Biochemist: The target is the ATP-dependent Clp protease proteolytic subunit from Treponema sp.

Target sequence: MYIEPRLPDHTDIWTANLKSRIVHCFGEIEENMAESIIAQLLYLDSQNNEEIQLYINSYGGEITAGMAIYDTMQHIKSPVRTICVGKAMSMGAVLLSAGEKGRRCILPHATVMIHQALGGAKGQSSDVEIEALELKYNKDMLNKLLAKNCGKKIDEVVKDTDRNTYLHGEDAVKYGIVDKVLSVNKD

Starting binder: MIEKEIKMLKFLAKLFPPEYMIKVIKSRIEMVDELEVSTKAERKWKRELKKAIEDLLKEVEAQ

Backbone model:
């Protein structure tokens, strides 16, 4: 159970962060989270077109929900700075890469993984061939977006996502999924 | 999955201008067209997904 800190004027911490143009993609990406993030992005973009900061700590989730966030980020006028804290995996990695070029960041000890193991604890179902096709469709979509956002050829990304490829710190920059590693103790 | 994708696209279509949504939806159709399928069941699924997205495109274009 998480207990929200209270500010002196009874404003919760999430409302205070939103006023500073900070949005959080924390946890599993699903319909309710996506609708919340989209509403926040649209609200902030309606106030002004200054930078929005999107912090990401996610192993991914539902591709359709993630794509709705992605399409919103691409539509709004405000540049979106993406910051990976902890982890950005699968759809989370795609959203990290979708930030404004030059503004995609990772903390020094955060991890990016561009392939989530299929058939893990969630999302597993019957042996129906259609389920496998749905997974392939989703993987192809994510690979195309990663290739575009990282400036890589699709064949290279397909190879990298067919295995667990972990990118830490400067390796994420070299891959092209982020632009910089944020230094500890910098302003 | 087809139902969830259409649901989210319809959600976005309520929020964004038709000209942007046409671009988004056409991109999804292109992704479906590029999907390689070999079995009868796979071809049927691909046709159903594409038809659902194309029907949504027609609805958005009619606005």
């Amino acid at each position: 159970m998480y207990i929200e800190p209270r500010l002196p004027d009874h404003t919760d911490i999430w409302t205070a962060n939103l006023k500073s143009r900070i949005v959080h993609c924390f946890g599993e990406i699903e319909e309710n989270m996506a609708e919340s993030i989209i509403a926040q992005l649209l609200y902030l973009d309606s106030q002004n077109n200054e930078e929005i900061q999107l912090y990401i700590n996610s192993y991914g989730g539902e591709i359709t929900a993630g794509m709705a966030i992605y399409d919103t980020m691409q539509h709004i006028k405000s540049p979106v700075r993406t910051i990976c804290v902890g982890k950005a995996m699968s759809m989370g990695a795609v959203l990290l890469s979708a930030g404004e070029k030059g503004r995609r960041c990772i903390l020094p000890h955060a991890t990016v993984m561009i392939h989530q193991a299929l058939g893990g604890a969630k999302g597993q179902s019957s042996d129906v061939e259609i389920e496998a096709l749905e997974l392939k469709y989703n993987k192809d979509m994510l690979n195309k977006l990663l290739a575009k956002n990282c400036g890589k050829k699709i064949d290279e990304v397909v190879k990298d996502t067919d295995r667990n490829t972990y990118l830490h710190g400067e390796d994420a920059v070299k891959y092209g999924i982020v632009d910089k590693v944020l230094s500890v103790n910098k302003d | 999955m087809i139902e969830k994708e259409i649901k989210m696209l319809k959600f976005l279509a309520k929020l964004f201008p038709p000209e942007y949504m046409i671009k988004v939806i056409k991109s999804r159709i292109e992704m479906v067209d590029e999907l390689e399928v070999s079995t009868k069941a796979e071809r049927k699924w691909k046709r159903e997904l594409k038809k659902a997205i194309e029907d949504l495109l027609k609805e958005v274009e009619a606005q």

Structural biologist: All structures and effects here are computed predictions, with no experimental confirmation.

Biochemist: What does Met1→Leu + Phe11→Thr do to the binder?

Structural biologist: The pair is predicted to weaken binding. In the starting design, Met1 rests against the target's Glu134 and Tyr137, and Phe11, in the first helix, against its Glu35 and Ile38. The variant cannot be placed reliably on the target, and neither substitution can be blamed alone. The starting design remains the current lead.

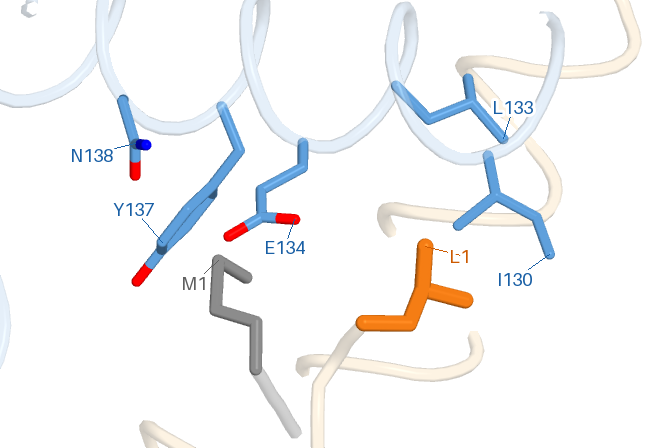
Met1→Leu near target Glu134 and Tyr137, with the old side chain gray, the new one orange and target residues blue. Here and below, any dashes link polar atoms that lie close in one sampled model; the text follows the consensus of the predictions, so the two can differ.

Biochemist: How about Arg28→Tyr, in the second helix?

Structural biologist: Predicted binding is weaker. Arg28 forms a salt bridge with the target's Asp71 and lies against its Met67. Tyrosine has no positive charge to offer the aspartate, a plausible cause, though the variant's position is uncertain. Arginine stays.

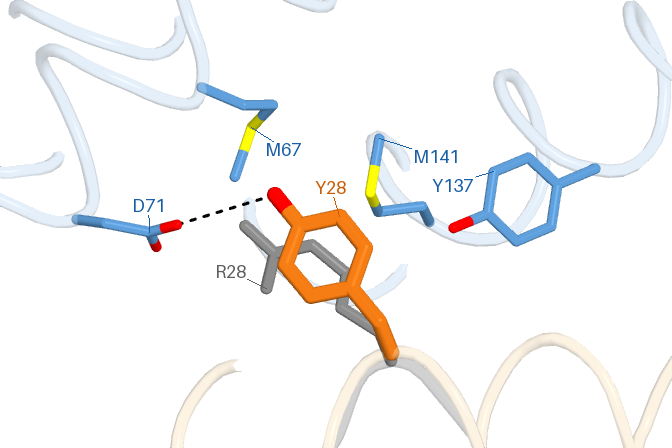
Arg28→Tyr with target Met67 and Asp71.

Biochemist: And Leu12→Arg, in the first helix?

Structural biologist: That is predicted to be harmful. Leu12 touches the target's Ala68 and Asp71. Arginine might seem a good partner for the aspartate, but no dependable arrangement emerges. The site may suit leucine's nonpolar shape better than a long, charged chain, so leucine is kept.

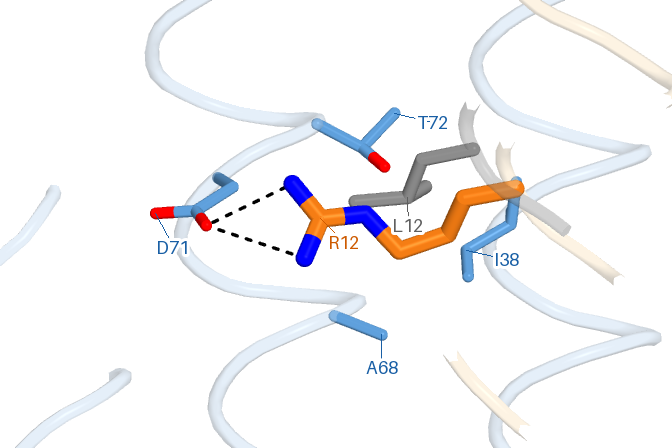
Leu12→Arg with target Ala68 and Asp71.

Biochemist: What happens with Ala41→Lys, in the third helix?

Structural biologist: It is predicted to strengthen binding. Alanine only grazes the target's Ile130, whereas lysine lies along both Glu129 and Ile130, and the binder's Thr39 gains a hydrogen bond to Glu129. A longer, positive side chain probably suits this acidic patch. This becomes the current lead.

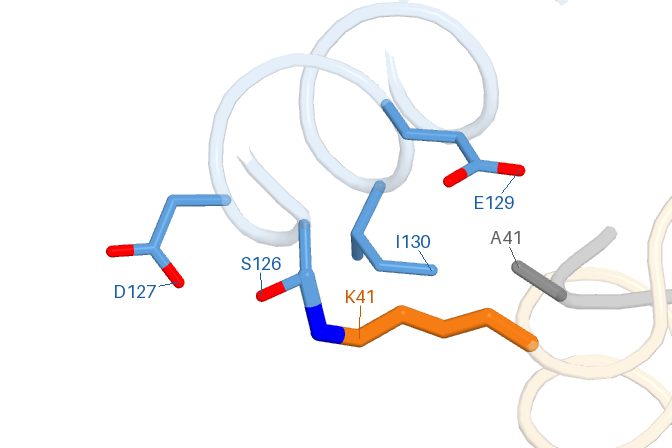
Ala41→Lys with target Asp127, Glu129 and Ile130.

Biochemist: What about Leu12→Val?

Structural biologist: This variant is predicted to bind more weakly, and is dropped. Both residues touch the target's Ala68, and the binder's Glu5 even gains contact with target Tyr137, so the contacts don't explain the loss. Taken with the arginine result, it suggests that leucine's particular size and shape matter.

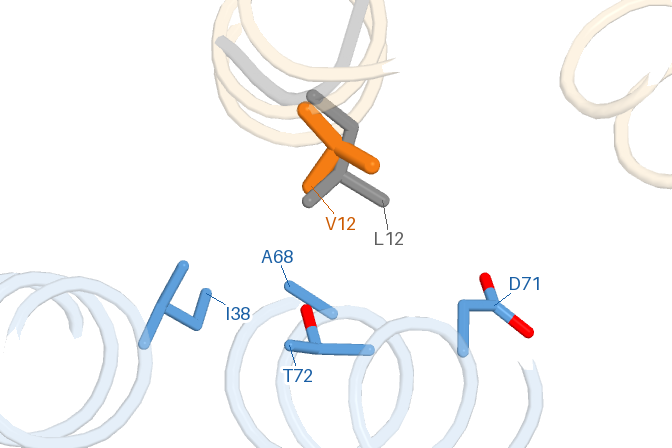
Leu12→Val with target Ile38 and Ala68.

Biochemist: How does Thr39→Ser fare, in the loop before the third helix?

Structural biologist: Predicted binding is about the same. Serine keeps the hydrogen bond to the target's Glu129 but loses threonine's additional close contact with it. The shared hydroxyl seems to be the useful part. The current lead retains threonine.

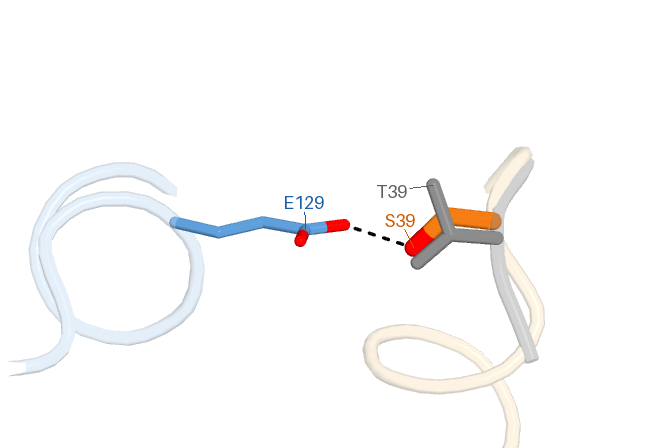
Thr39→Ser with target Glu129.

Biochemist: And Phe11→Ala?

Structural biologist: It is predicted to weaken binding greatly. The ring that covers the target's Glu35 and Ile38 is gone, and the binder can no longer be positioned with confidence. Phe11 stays, and its broad nonpolar surface looks important. That would also fit the earlier loss involving threonine here.

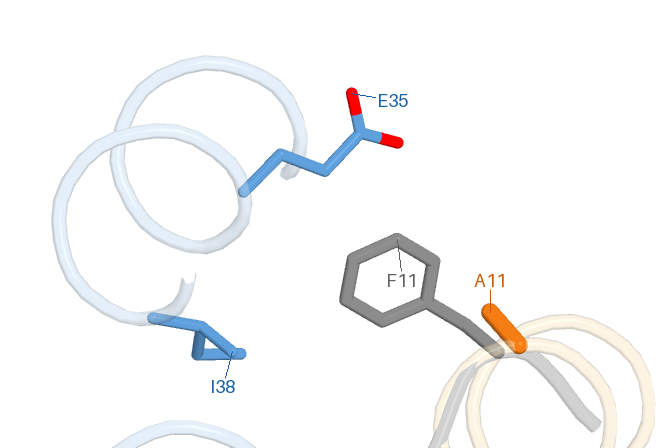
Phe11→Ala with target Glu35 and Ile38.

Biochemist: What comes of Lys7→Arg + Glu42→Gln?

Structural biologist: Together they are predicted to strengthen binding, and both enter the current lead. In the first helix, Arg7 preserves lysine's salt bridge to the target's Glu31, though not its other contact with that residue. In the third, Glu42 puts a negative charge near the target's Glu129. Neutral Gln42 instead hydrogen-bonds to the Glu129 backbone, while still touching Glu129 and Leu133. Relief of repulsion is a reasonable explanation, but this step cannot divide the credit.

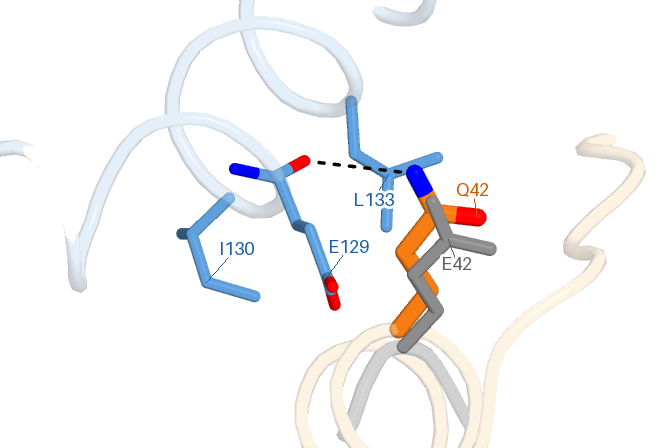
Glu42→Gln with target Glu129 and Leu133.

Biochemist: What is the effect of Leu15→Gly, in the first helix?

Structural biologist: Predicted binding is weaker, so leucine remains. Leu15 meets the target's Leu42, while glycine makes no lasting contact. Losing that hydrophobic pairing probably matters, and glycine may also loosen the helix.

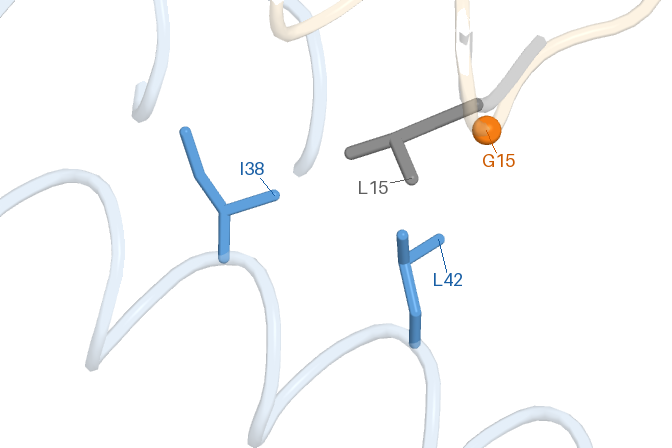
Leu15→Gly with target Ile38 and Leu42.

Biochemist: And Leu35→Trp, in the loop after the second helix?

Structural biologist: That is predicted to be very harmful, and is not kept. Leucine nestles among the target's Leu133, Lys136 and Tyr137, while tryptophan touches only Tyr137. The binder's Glu5 also loses a hydrogen bond to Tyr137, its Val32 loses contact with that ring, and its Gln42 loses the backbone hydrogen bond. Tryptophan apparently fits poorly enough to disturb the surrounding interface.

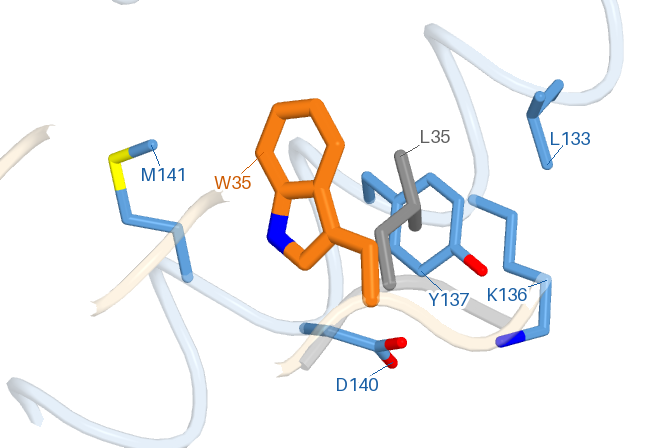
Leu35→Trp with target Leu133, Lys136 and Tyr137.

Biochemist: How about Arg7→Met + Leu35→Asn?

Structural biologist: Predicted binding is much weaker, and the current lead stands. Methionine cannot form Arg7's salt bridge with the target's Glu31, and asparagine puts a polar group where leucine meets the target's Leu133, Lys136 and Tyr137. Either could be responsible, and the modelled complex is too uncertain to show new contacts.

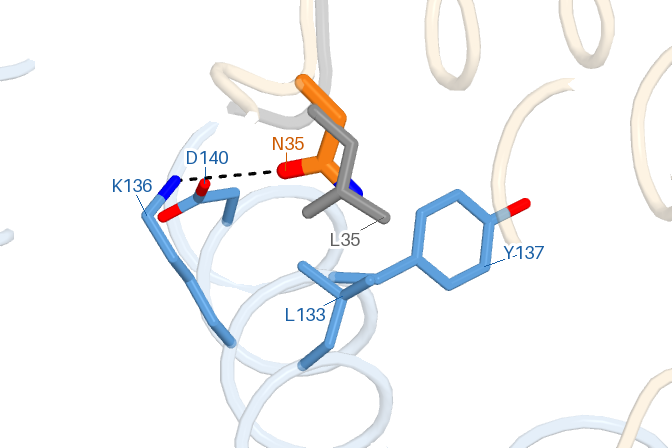
Leu35→Asn with target Leu133, Lys136 and Tyr137.

Biochemist: What does Leu49→Phe do, in the third helix?

Structural biologist: The variant is predicted to bind more tightly and becomes the current lead. Both side chains touch the target's Tyr137, but an aromatic ring may fit it better. Other binder contacts with that tyrosine shift: Met31 gains one, Val32 loses one, and Glu5 loses its hydrogen bond. The benefit may therefore reflect the whole rearrangement.

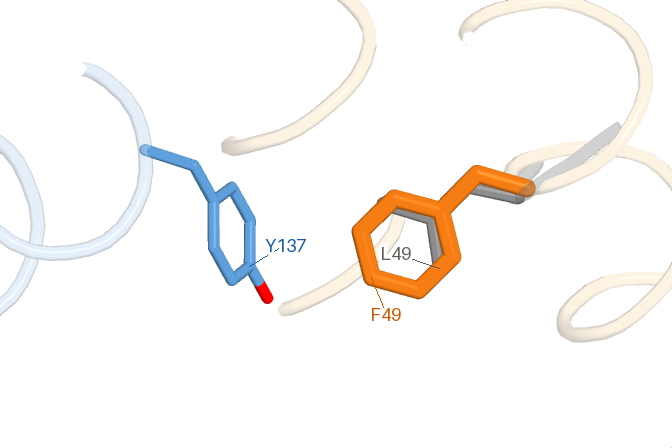
Leu49→Phe with target Tyr137.

Biochemist: And Phe16→Leu + Leu35→Glu?

Structural biologist: The combination is predicted to weaken binding sharply, so it is set aside. In the loop after the first helix, Leu16 keeps phenylalanine's contacts with the target's Leu42 and His75 but loses Thr72. The binder's Glu35 still touches target Tyr137 and forms a salt bridge with Lys136, but it loses Leu133 and sits near the like-charged Asp140. The binder's Trp45 gains a hydrogen bond to target Glu134. The new polar contacts evidently do not make up for the costs.

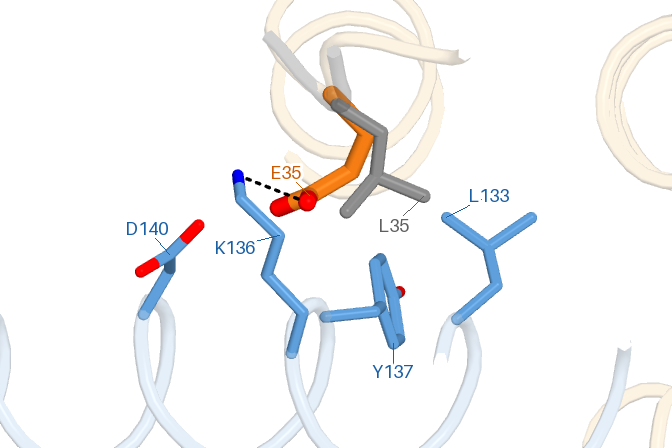
Leu35→Glu with target Leu133, Lys136, Tyr137 and Asp140.

Biochemist: What about Phe16→Leu by itself?

Structural biologist: It is predicted to be helpful, and joins the current lead. Leucine again touches the target's Leu42 and His75 without Thr72, while the binder's Leu12 gains contact with target Ile38 and its Tyr20 with target Asp71. The smaller side chain may let these neighbours settle closer. This also points to Leu35→Glu as the cause of the previous loss, probably through lost hydrophobic contact and repulsion from Asp140.

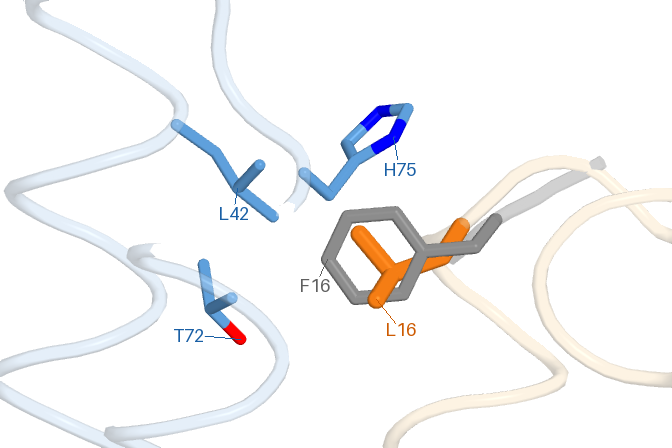
Phe16→Leu with target Leu42, Thr72 and His75.

Biochemist: How does Met31→Phe fare, in the second helix?

Structural biologist: It is predicted to be harmless, with no clear gain. Phenylalanine keeps methionine's contacts with the target's Tyr137, Asp140 and Met141 and adds Lys144. There seems to be room for a ring, but little reward for it. Methionine stays.

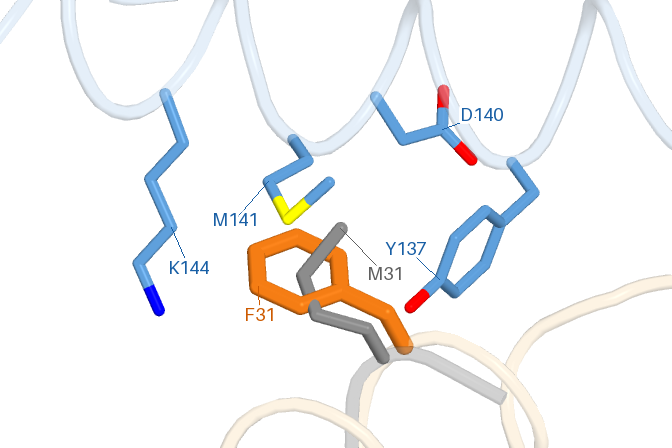
Met31→Phe with target Tyr137, Asp140, Met141 and Lys144.

Biochemist: And Met21→Lys + Glu34→Asp, both in the second helix?

Structural biologist: Predicted binding is far weaker, and neither is kept. In the current lead and the variant alike, neither position touches the target consistently. The binder's Tyr20 loses its close contact with target Asp71, but that hardly explains so large a drop. An effect on the binder's own fold is possible, though it cannot be assigned to either substitution.

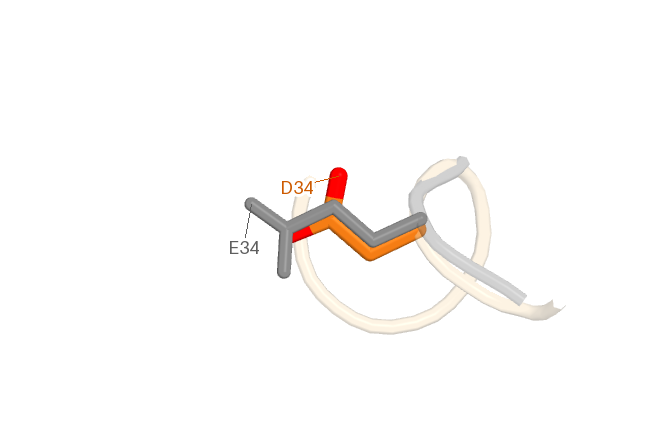
Glu34→Asp, with no target residue close enough to be drawn.

Biochemist: What happens with Gln42→Asp?

Structural biologist: It is predicted to weaken binding, so glutamine stays. Aspartate still touches the target's Leu133 but loses both the contact with Glu129 and the hydrogen bond to its backbone. The binder's Thr39 also loses its hydrogen bond and contact with Glu129. As with the original glutamate, a negative charge seems ill-suited here, and aspartate's shorter reach may add to the problem.

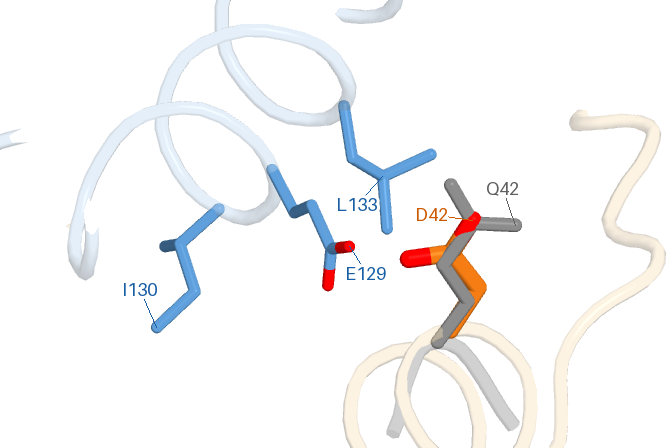
Gln42→Asp with target Glu129 and Leu133.

Biochemist: Which design is best overall?

Structural biologist: The one carrying Lys7→Arg + Phe16→Leu + Ala41→Lys + Glu42→Gln + Leu49→Phe. It is predicted to bind far more tightly than the starting design, with a confidently modelled interface.

Its sequence is: MIEKEIRMLKFLAKLLPPEYMIKVIKSRIEMVDELEVSTKKQRKWKREFKKAIEDLLKEVEAQ

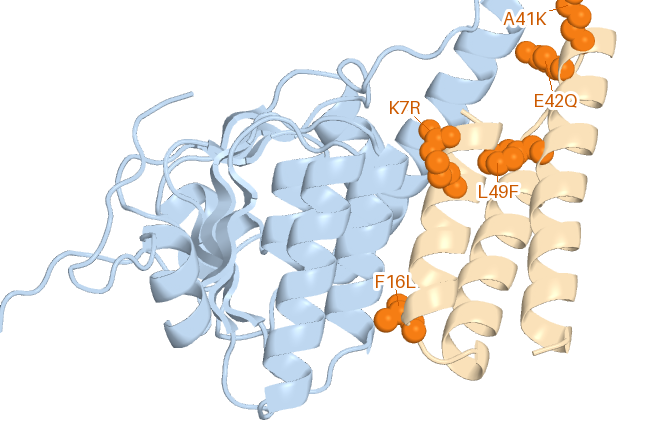
The whole final complex, with the target pale blue, the binder pale orange and side chains that differ from the start as orange spheres.

Biochemist: So what does this target want from a binder?

Structural biologist: The predictions favor well-fitted hydrophobic side chains in two areas. Along the target's Ile38, Leu42, Ala68 and His75, they favor phenylalanine at binder position 11 and leucines at 12, 15 and 16. Around the target's Leu133 and Tyr137, they favor leucine at binder position 35 and phenylalanine at 49, with methionine or phenylalanine at 31. The binder's Trp45 also lies there, but is never varied.

Near the target's acidic residues, they favor positive or neutral polar partners. In the best design, the binder's Arg7, Arg28 and Lys41 form salt bridges with target Glu31, Asp71 and Asp127, respectively. A hydroxyl at binder position 39 and glutamine at 42 hydrogen-bond to target Glu129.

They disfavor shrinking binder positions 11, 12 or 15, putting arginine at 12 or tyrosine at 28, placing tryptophan at 35, and introducing negative charge at 35 or 42. Even positions without steady target contacts call for care, given the large predicted loss when 21 and 34 change together.